Designing an antibody Fv against a Solirubrobacterales thermonuclease family protein

The target is a thermonuclease family protein from a Solirubrobacterales bacterium: MAKVDRVVDGDTAKVFVNGQDEYVRYIGIDTPESVKEGAPVECYGKEASRYNEQLLARNPQVRLVFDREKRDQYGRLLAYVYSGPILLQSELLRGGYATTLEIPPNTSKADQFAELESEAREAGRGLWSAC

The starting Fv, numbered sequentially along each chain, is: VH: EVQLQESGPSLVKPSQTLSLTCSVTGVSITDFPANWIRKFPGNKFEYMGYIEPDGSANYNPSLKSRISFTRDTSKNQFYLKLNSVTTEDTATYYCAIGMFSIWGAGTTVTVSS VL: DVVMTQSPVSLPVSLGDQASISCRSSQSLVRSTGTNLLHWFLQKPGQSPKLLIYKASNRASGVPDRFSGSGSGTDFTFKISRVEAEDLGVYFCFQVLYNPLTFGGGTKLEIK

In silico complex, binder last:
């Protein structure tokens, strides 16, 4: 179990886990950038970040489920993030706040995420209408 | 079949507020953001912004002080208000959805005294 | 704002010719995922804009395969392999990566 300290953007959060502060990068998705220094805000980036906050607001205690590689080259934890029964990646994709980003070997949910992305795209949700 | 249709006055005097309606048929507006775009004489497009299903909006900063978007889900309509218009606001106004794959027919607005 | 520059402004062609239109952006339009967030539209006289190419290279539904798009980053190209009379109008590129979204100035395709 980890406690969310704050949302960084739509696909990243700062958490406290095992007595340490960690950054968690959500496996399998990419959200538009909202806080990158020196860059303009991307279309739907603030919306994705706000939706990530909303998903966590009622339960900031999350379960981190790892795939084959636990950390990226920047030292962030790579995880599927559950807030109770809710998988955050699934809700971000379903709402049109994210696109899929599959980086081997962490591809255990790739087919599931592709289906959710297609559903959001076909329905014109979120970024699939605004951008 | 999803269709969008813009409506409103064709002539507005300077300093007045322009009000436009985008009417949507074939799909409920509760599930997707909608965009407003205008085209000036001379083939110059300007993106104006979008409104979210929850009613919040993202505006082009160049218009932020003068523009507002609203919606009415019971009428299945989006609305644009542009305050303090000048002749520079003369344009054809469009609404669009679906990653700009579906556009309304457009409504031409002239600002003139 | 991202500046979009199209060339040429006017492109006279004969029916059956190949047409090529350039679009350049003042900032890269590629996301970290490799996707280029640039669209191409046609507006025929008296009609609404029609999406032809999305995300630099993908044809929209119902768009004939004589239309294609290519390029990445800041330089993009739109091509018609064999121009037909129904292709007349003004072609626009449109970047959708950075707010505010911005359009190119247009290229008028016309028959000689």
């Amino acid at each position: 179990m980890a406690k969310v300290d704050r949302v960084v953007d739509g696909d990243t959060a700062k958490v406290f886990v095992n007595g340490q502060d960690e950054y968690v990068r959500y496996i399998g998705i990419d959200t538009p950038e909202s806080v990158k220094e020196g860059a303009p805000v991307e279309c739907y980036g603030k919306e994705a970040s706000r939706y990530n906050e909303q998903l966590l607001a009622r339960n900031p205690q999350v379960r981190l489920v790892f795939d084959r590689e636990k950390r990226d080259q920047y030292g962030r934890l790579l995880a599927y993030v559950y807030s109770g029964p809710i998988l955050l990646q699934s809700e971000l994709l379903r709402g049109g706040y994210a696109t899929t980003l599959e980086i081997p070997p962490n591809t255990s949910k790739a087919d599931q995420f592709a289906e959710l992305e297609s559903e959001a795209r076909e329905a014109g949700r979120g970024l699939w209408s605004a951008c | 079949e999803v269709q969008l249709q813009e409506s409103g006055p064709s002539l507005v005097k300077p300093s007045q507020t322009l009000s436009l309606t985008c009417s949507v048929t074939g799909v409920s507006i509760t599930d997707f953001p909608a965009n407003w775009i205008r085209k000036f004489p001379g083939n110059k497009f300007e993106y104006m912004g979008y409104i979210e299903p929850d009613g919040s909006a993202n505006y082009n900063p160049s218009l932020k002080s003068r523009i507002s978007f609203t919606r009415d889900t019971s009428k299945n309509q989006f609305y644009l208000k542009l305050n303090s218009v000048t002749t520079e606001d003369t344009a054809t106004y469009y609404c669009a959805i679906g990653m700009f794959s579906i556009w309304g027919a457009g409504t031409t607005v002239t600002v003139s005294s | 704002d991202v500046v979009m520059t199209q060339s040429p402004v006017s492109l006279p062609v004969s029916l059956g010719d190949q047409a090529s239109i350039s679009c350049r952006s003042s900032q890269s339009l590629v996301r970290s995922t490799g996707t280029n967030l640039l669209h191409w539209f046609l507006q025929k006289p008296g009609q609404s804009p029609k999406l032809l190419i999305y995300k630099a290279s993908n044809r929209a539904s119902g768009v004939p395969d004589r239309f294609s798009g290519s390029g990445s980053g800041t330089d993009f190209t739109f091509k018609i392999s064999r121009v037909e009379a129904e292709d007349l109008g003004v072609y626009f590129c449109f970047q959708v990566l950075y707010n505010p979204l911005t359009f190119g100035g247009g290229t008028k395709l016309e028959i000689k």

All structures and outcomes here are model predictions, and none has been tested experimentally.

Trial 1 swaps heavy-chain P33K and E52F, and the complex is predicted to form far less readily. In CDR-H1, P33 rests against target Y44, G126, S129 and A130, with a backbone hydrogen bond to S129. In CDR-H2, E52 hydrogen-bonds to target Y44. The variant has no reliable pose, so although the larger side chains may crowd this patch, neither can be singled out.

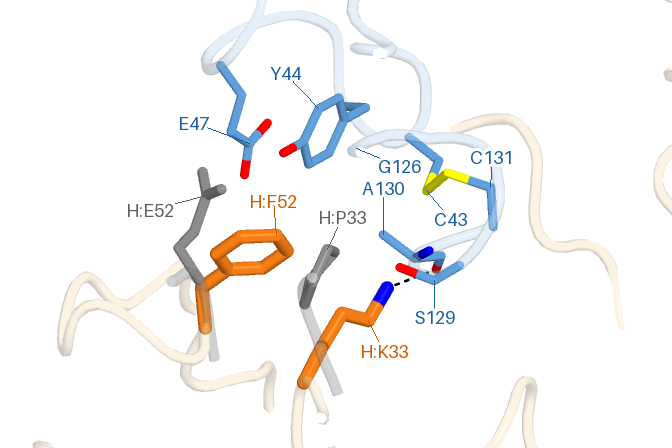
Heavy-chain P33K and E52F near target Y44, E47 and S129, with old side chains gray, new ones orange and target residues blue. Dashes in these pictures mark polar contacts in a single prediction; some don't hold up in repeat predictions, and the text doesn't count them.

Trial 2 combines heavy-chain E52D with light-chain R31L, and the modelled interaction loses much of its strength. Again the model cannot place the binder confidently. R31, in CDR-L1, forms salt bridges with target D30 and E42, which leucine cannot do. Aspartate at heavy-chain 52 shortens the side chain while keeping a negative charge that sat near target E47. Either could contribute.

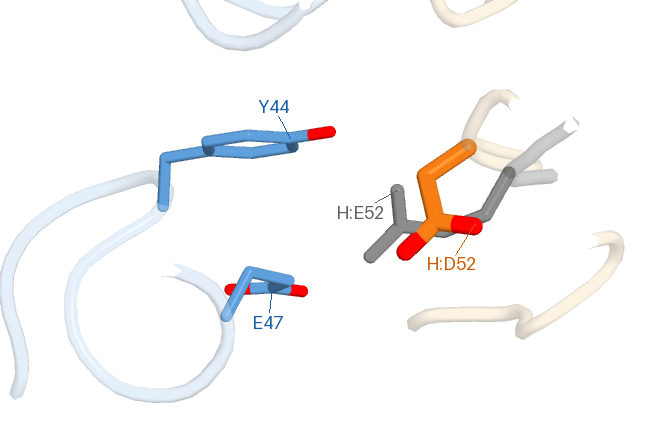
Heavy-chain E52D, laid onto the earlier design's pose, with target Y44 and E47.

Trial 3 makes heavy-chain I97V in CDR-H3, and the predicted interaction is undisturbed. Both residues only graze target S129, so losing a methyl group probably matters little. The starting sequence remains the working design.

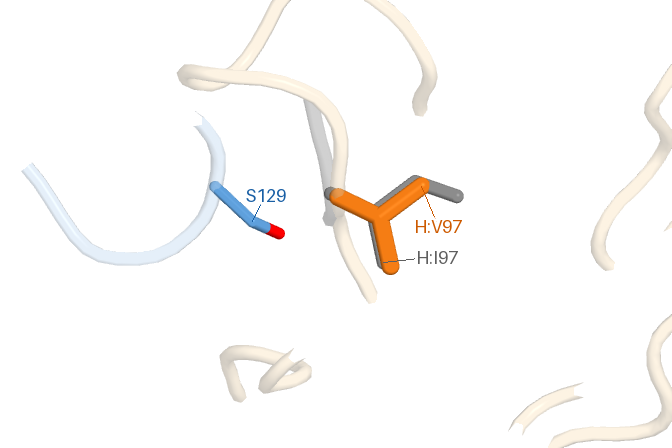
Heavy-chain I97V beside target S129.

For trial 4, heavy-chain F32L with light-chain L97D, the model expects binding to fall steeply. No dependable pose emerges. F32, in CDR-H1, had little contact to lose, whereas L97, in CDR-L3, lies against target E42 and makes a backbone hydrogen bond with target C43. Putting an aspartate beside a glutamate is a plausible cause, though the pairing leaves this unproven.

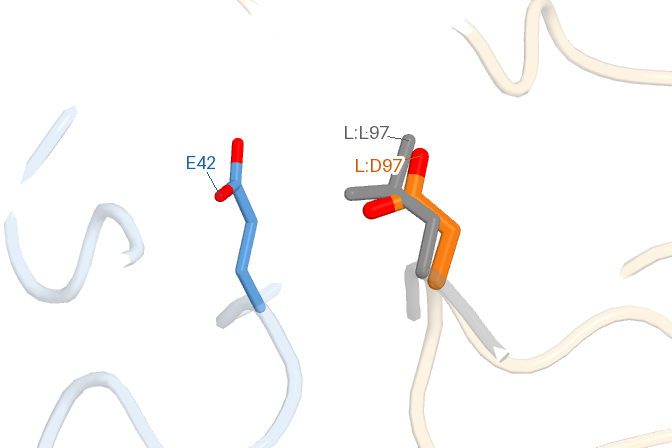
Light-chain L97D, laid onto the earlier design's pose, with target E42.

Modelling trial 5, light-chain S32R with L97K, suggests better binding. In CDR-L1, S32 only brushes target D30, while arginine packs against it and forms a salt bridge, despite the positive target R25 nearby. K97 keeps the leucine's contacts with target E42 and C43 without adding a salt bridge. Positive charge probably suits these acidic loops, but the swaps cannot be credited separately. Both enter the working design.

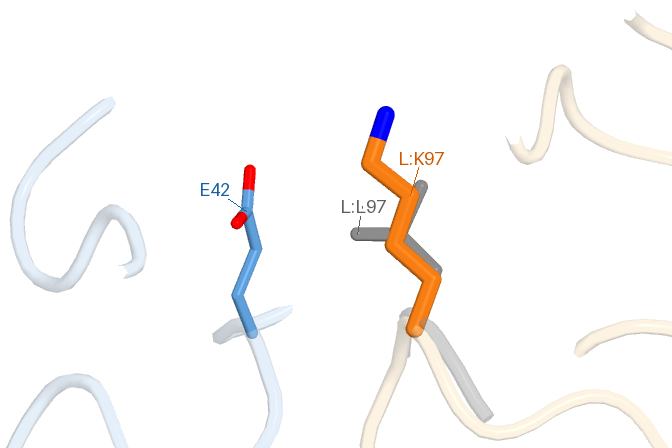
Light-chain L97K beside target E42.

In trial 6, the binder bearing heavy-chain E52V is predicted to outperform the working design by a wide margin. Glutamate hydrogen-bonds to target Y44 but holds its charge close to target E47. Valine gives up that bond and packs against both residues. Heavy-chain N35 also gains contact with target A130, and heavy-chain S56 a hydrogen bond to target R50. Relieving the repulsion with a compact nonpolar group appears to be worth more than the lost bond. The swap is kept.

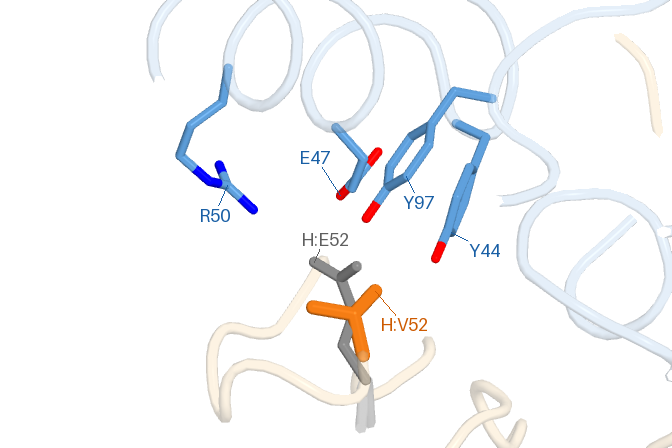
Heavy-chain E52V with target Y44, E47 and R50.

With heavy-chain Y50Q and G98S in trial 7, the modelled complex forms much less readily. Y50, in CDR-H2, packs against target Y44, E47 and A130, and hydrogen-bonds to E47 and the Y44 backbone. Glutamine hardly reaches them. In CDR-H3, S98 lacks the glycine's backbone hydrogen bond to target S129, and heavy-chain P33 loses its hold on target G126 and S129. The damage thus spreads beyond the swapped positions.

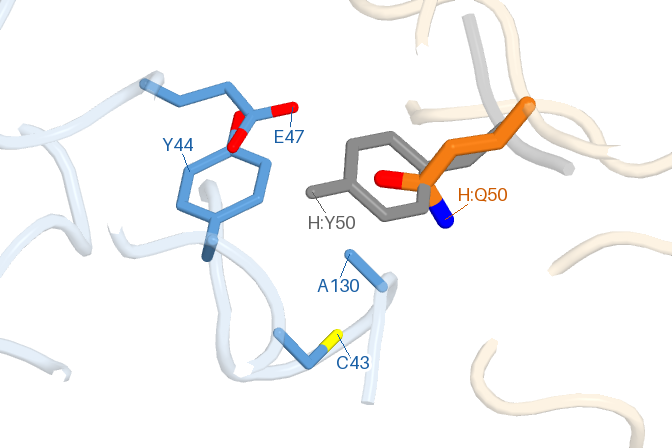
Heavy-chain Y50Q with target Y44, E47 and A130.

Trial 8 pairs heavy-chain P33G with Y50M, and the predicted interaction loses a great deal of strength. Glycine makes no lasting contact with the target, and methionine retains only the packing on target Y44. Heavy-chain N35 and G98 lose their hydrogen bonds to target S129, and a new one from heavy-chain N58 to target E47 does not compensate. Replacing two rings with flexible residues may leave this surface poorly supported.

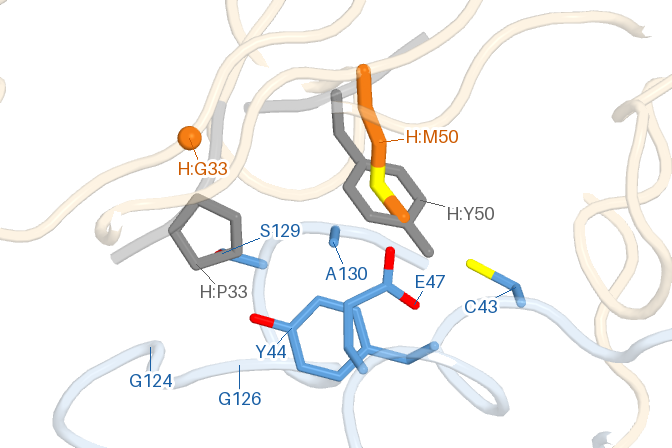
Heavy-chain Y50M and P33G with target Y44, E47, S129 and A130.

Trial 9 brings in heavy-chain V52K and light-chain R32H, and the modelled interaction is undermined. Lysine gains a salt bridge with target E47 but loses the packing on target Y44, and the bridge from heavy-chain D54 to target R50 disappears. Histidine reduces the arginine's salt bridge with target D30 to a hydrogen bond. Whichever swap matters more, a new charge pair does not guarantee a net gain.

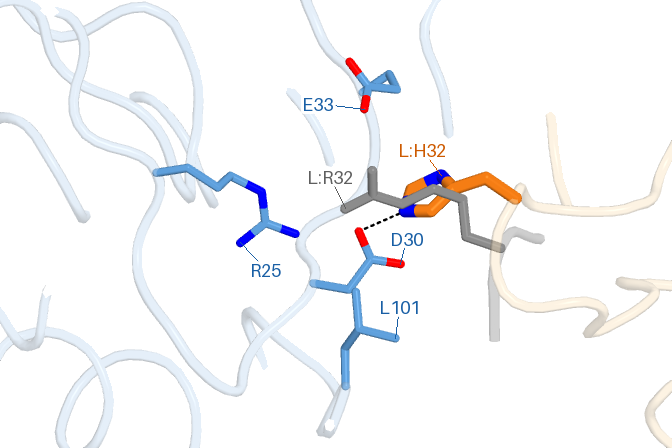
Light-chain R32H with target R25, D30 and E33.

For trial 10, heavy-chain Y50M alone, the model expects binding to fall. Methionine still packs against target Y44 and E47, but loses the tyrosine's hydrogen bonds and its contact with target A130. Heavy-chain P33 and N35 also lose their bonds to target S129, despite some new contacts elsewhere. Nonpolar bulk alone seems a poor substitute for tyrosine. The drop is smaller than in trial 8, suggesting that P33G did additional harm there.

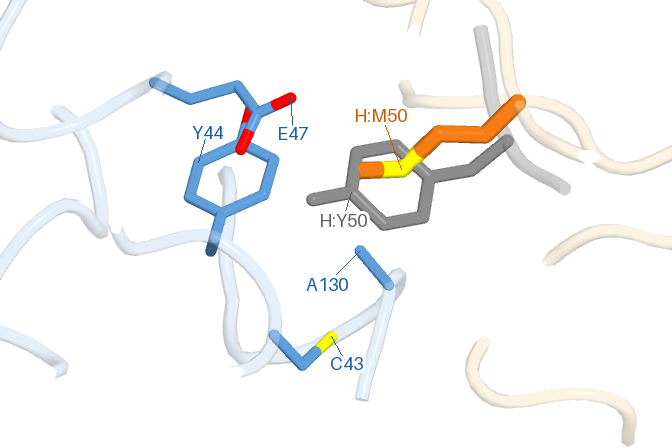
Heavy-chain Y50M with target Y44, E47 and A130.

Modelling trial 11, heavy-chain V52F with light-chain Y98F, suggests far poorer binding. The variant has no trustworthy pose. Y98, in CDR-L3, packs against target P40 and E42, and phenylalanine removes only its hydroxyl. A ring at heavy-chain 52 is the larger change and also featured in trial 1, so crowding beside target Y44 and E47 is a reasonable but unconfirmed guess.

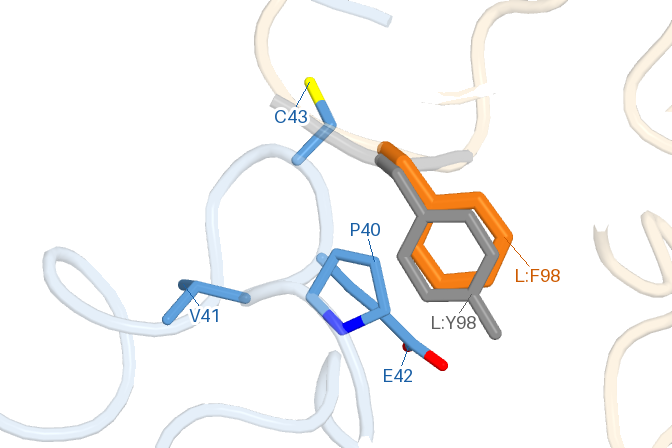
Light-chain Y98F with target P40 and E42.

In trial 12, the binder bearing heavy-chain F100H and light-chain T33I is predicted to fall far short of the working design. F100, in CDR-H3, packs against target A130 and C131. Histidine trades this for a hydrogen bond to the A130 backbone, and heavy-chain M99 loses contact with target C131 too. In CDR-L1, T33 packs against target D30 and L101, whereas isoleucine just grazes the latter. Lost nonpolar cover over the target's C-terminus may explain much of the drop.

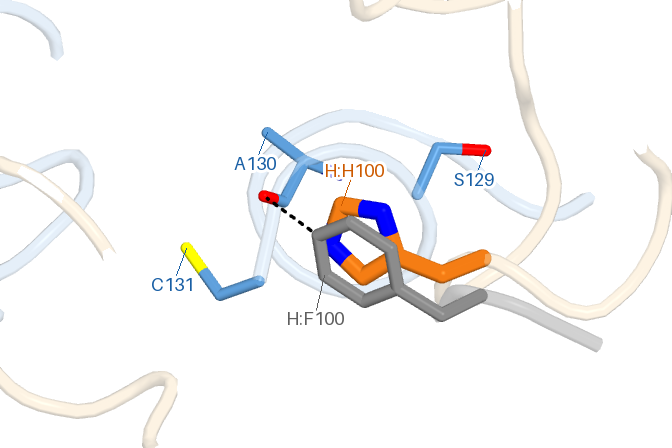
Heavy-chain F100H with target S129, A130 and C131.

With heavy-chain F32I and light-chain N99L in trial 13, the complex is expected to form more readily. Isoleucine, like the phenylalanine, only skims the target around G124 and S129. In CDR-L3, leucine keeps the asparagine's backbone hydrogen bond to target V41 and packing on target C43, and adds packing on target E42. That is the most visible gain, although neither swap is tested alone. Both join the working design.

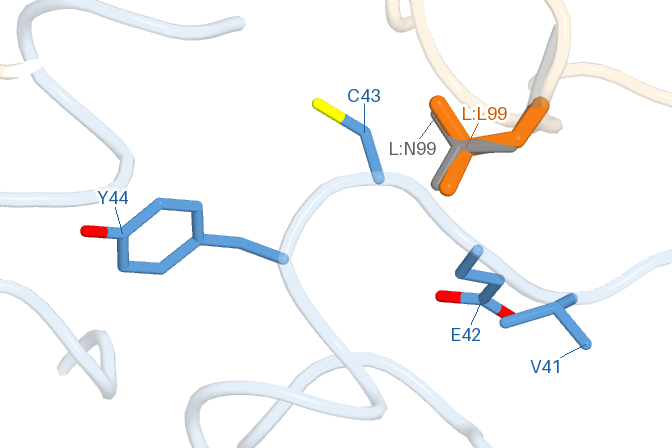
Light-chain N99L with target V41, E42 and C43.

Trial 14 combines heavy-chain I32L with Y50R, and the modelled interaction weakens sharply. Position 32 stays peripheral. Arginine forms a salt bridge with target E47 but gives up the tyrosine's packing, while heavy-chain P33 loses contact with target Y44 and G126 and its bond to S129. Every replacement of Y50 has come with a loosened P33 or its removal, which suggests that the tyrosine helps seat the whole patch.

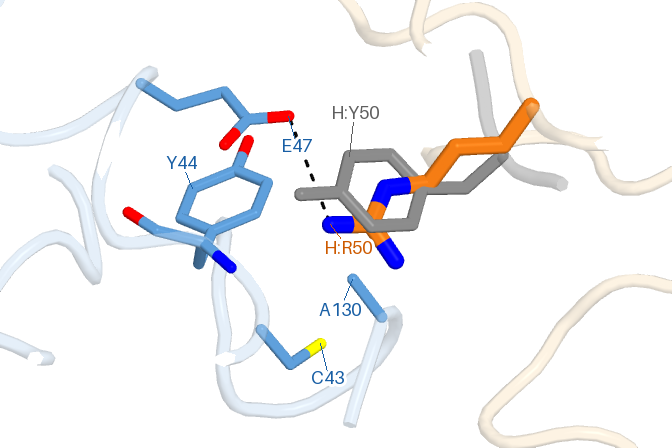
Heavy-chain Y50R with target Y44, E47 and A130.

Trial 15 makes heavy-chain P33L alone, and the predicted interaction is severely undermined. Leucine packs against target Y44 and A130 but loses the proline's contacts with G126 and S129. Heavy-chain N35 and Y50 also lose hydrogen bonds to the target backbone. Since lysine and glycine here accompanied large drops too, proline's compact shape and constrained backbone probably matter more than hydrophobicity.

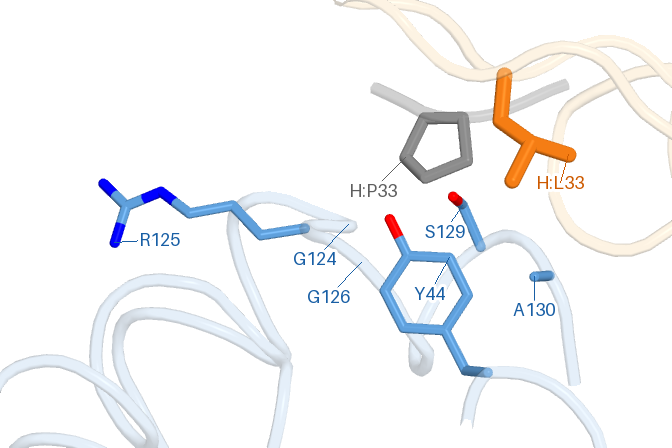
Heavy-chain P33L with target Y44, G126, S129 and A130.

For trial 16, heavy-chain G98I, the model expects binding to hold. The hydrogen bond to target S129 uses the binder's backbone and survives the larger side chain, though light-chain T33 loses contact with target D30. This tolerance points to Y50Q as the likelier problem in trial 7. The working design keeps glycine.

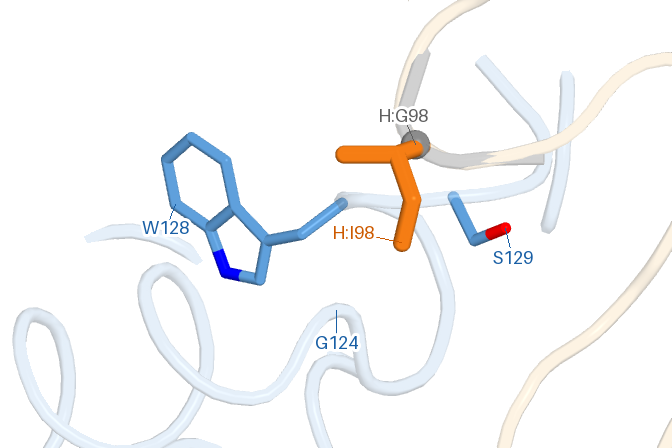
Heavy-chain G98I with target G124, W128 and S129.

Modelling trial 17, light-chain T33L, suggests unchanged binding. Leucine keeps the packing on target L101 and drops that on target D30, which therefore seems dispensable at this position. The working design keeps threonine.

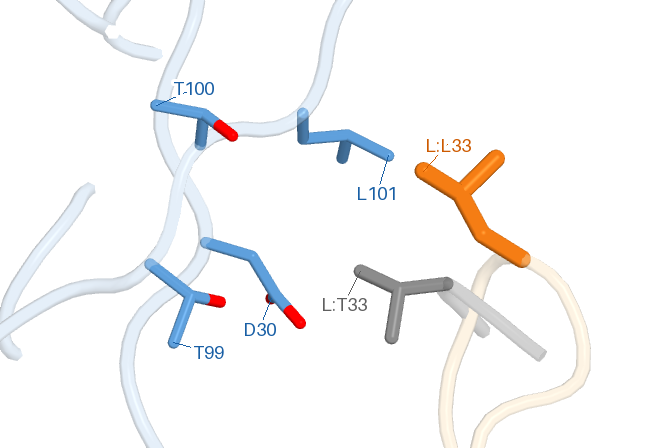
Light-chain T33L with target D30 and L101.

The best design is the one from trial 13, carrying heavy-chain F32I and E52V and light-chain S32R, L97K and N99L. It has a confidently modelled interface and is predicted to bind far better than the start: VH: EVQLQESGPSLVKPSQTLSLTCSVTGVSITDIPANWIRKFPGNKFEYMGYIVPDGSANYNPSLKSRISFTRDTSKNQFYLKLNSVTTEDTATYYCAIGMFSIWGAGTTVTVSS VL: DVVMTQSPVSLPVSLGDQASISCRSSQSLVRRTGTNLLHWFLQKPGQSPKLLIYKASNRASGVPDRFSGSGSGTDFTFKISRVEAEDLGVYFCFQVKYLPLTFGGGTKLEIK

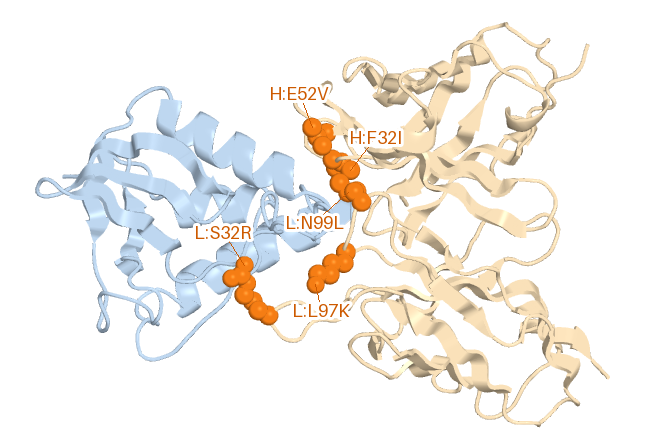
The final complex, with the target pale blue, the binder pale orange and side chains that differ from the start as orange spheres.

The predictions favor a heavy chain that fits closely against target Y44, E47 and the C-terminal residues W128 to C131. Single swaps give the firmest guidance: proline at heavy-chain 33, tyrosine at 50 for both packing and hydrogen bonds, and a small nonpolar residue such as valine at 52. Heavy-chain N35, G98 and M99 supply hydrogen bonds around target S129, and paired swaps support keeping phenylalanine at heavy-chain 100 against target C131.

On the light chain, where the gains come from paired swaps, the predictions favor arginines at 31 and 32 facing target D30, lysine at 97 beside target E42, and leucine at 99 against target E42 and C43. Heavy-chain 97 and 98 and light-chain 33 tolerate some substitutions without predicted benefit. The model disfavors acidic side chains beside target E47 and probably E42, a bulky ring at heavy-chain 52, and new polar contacts bought at the cost of close packing.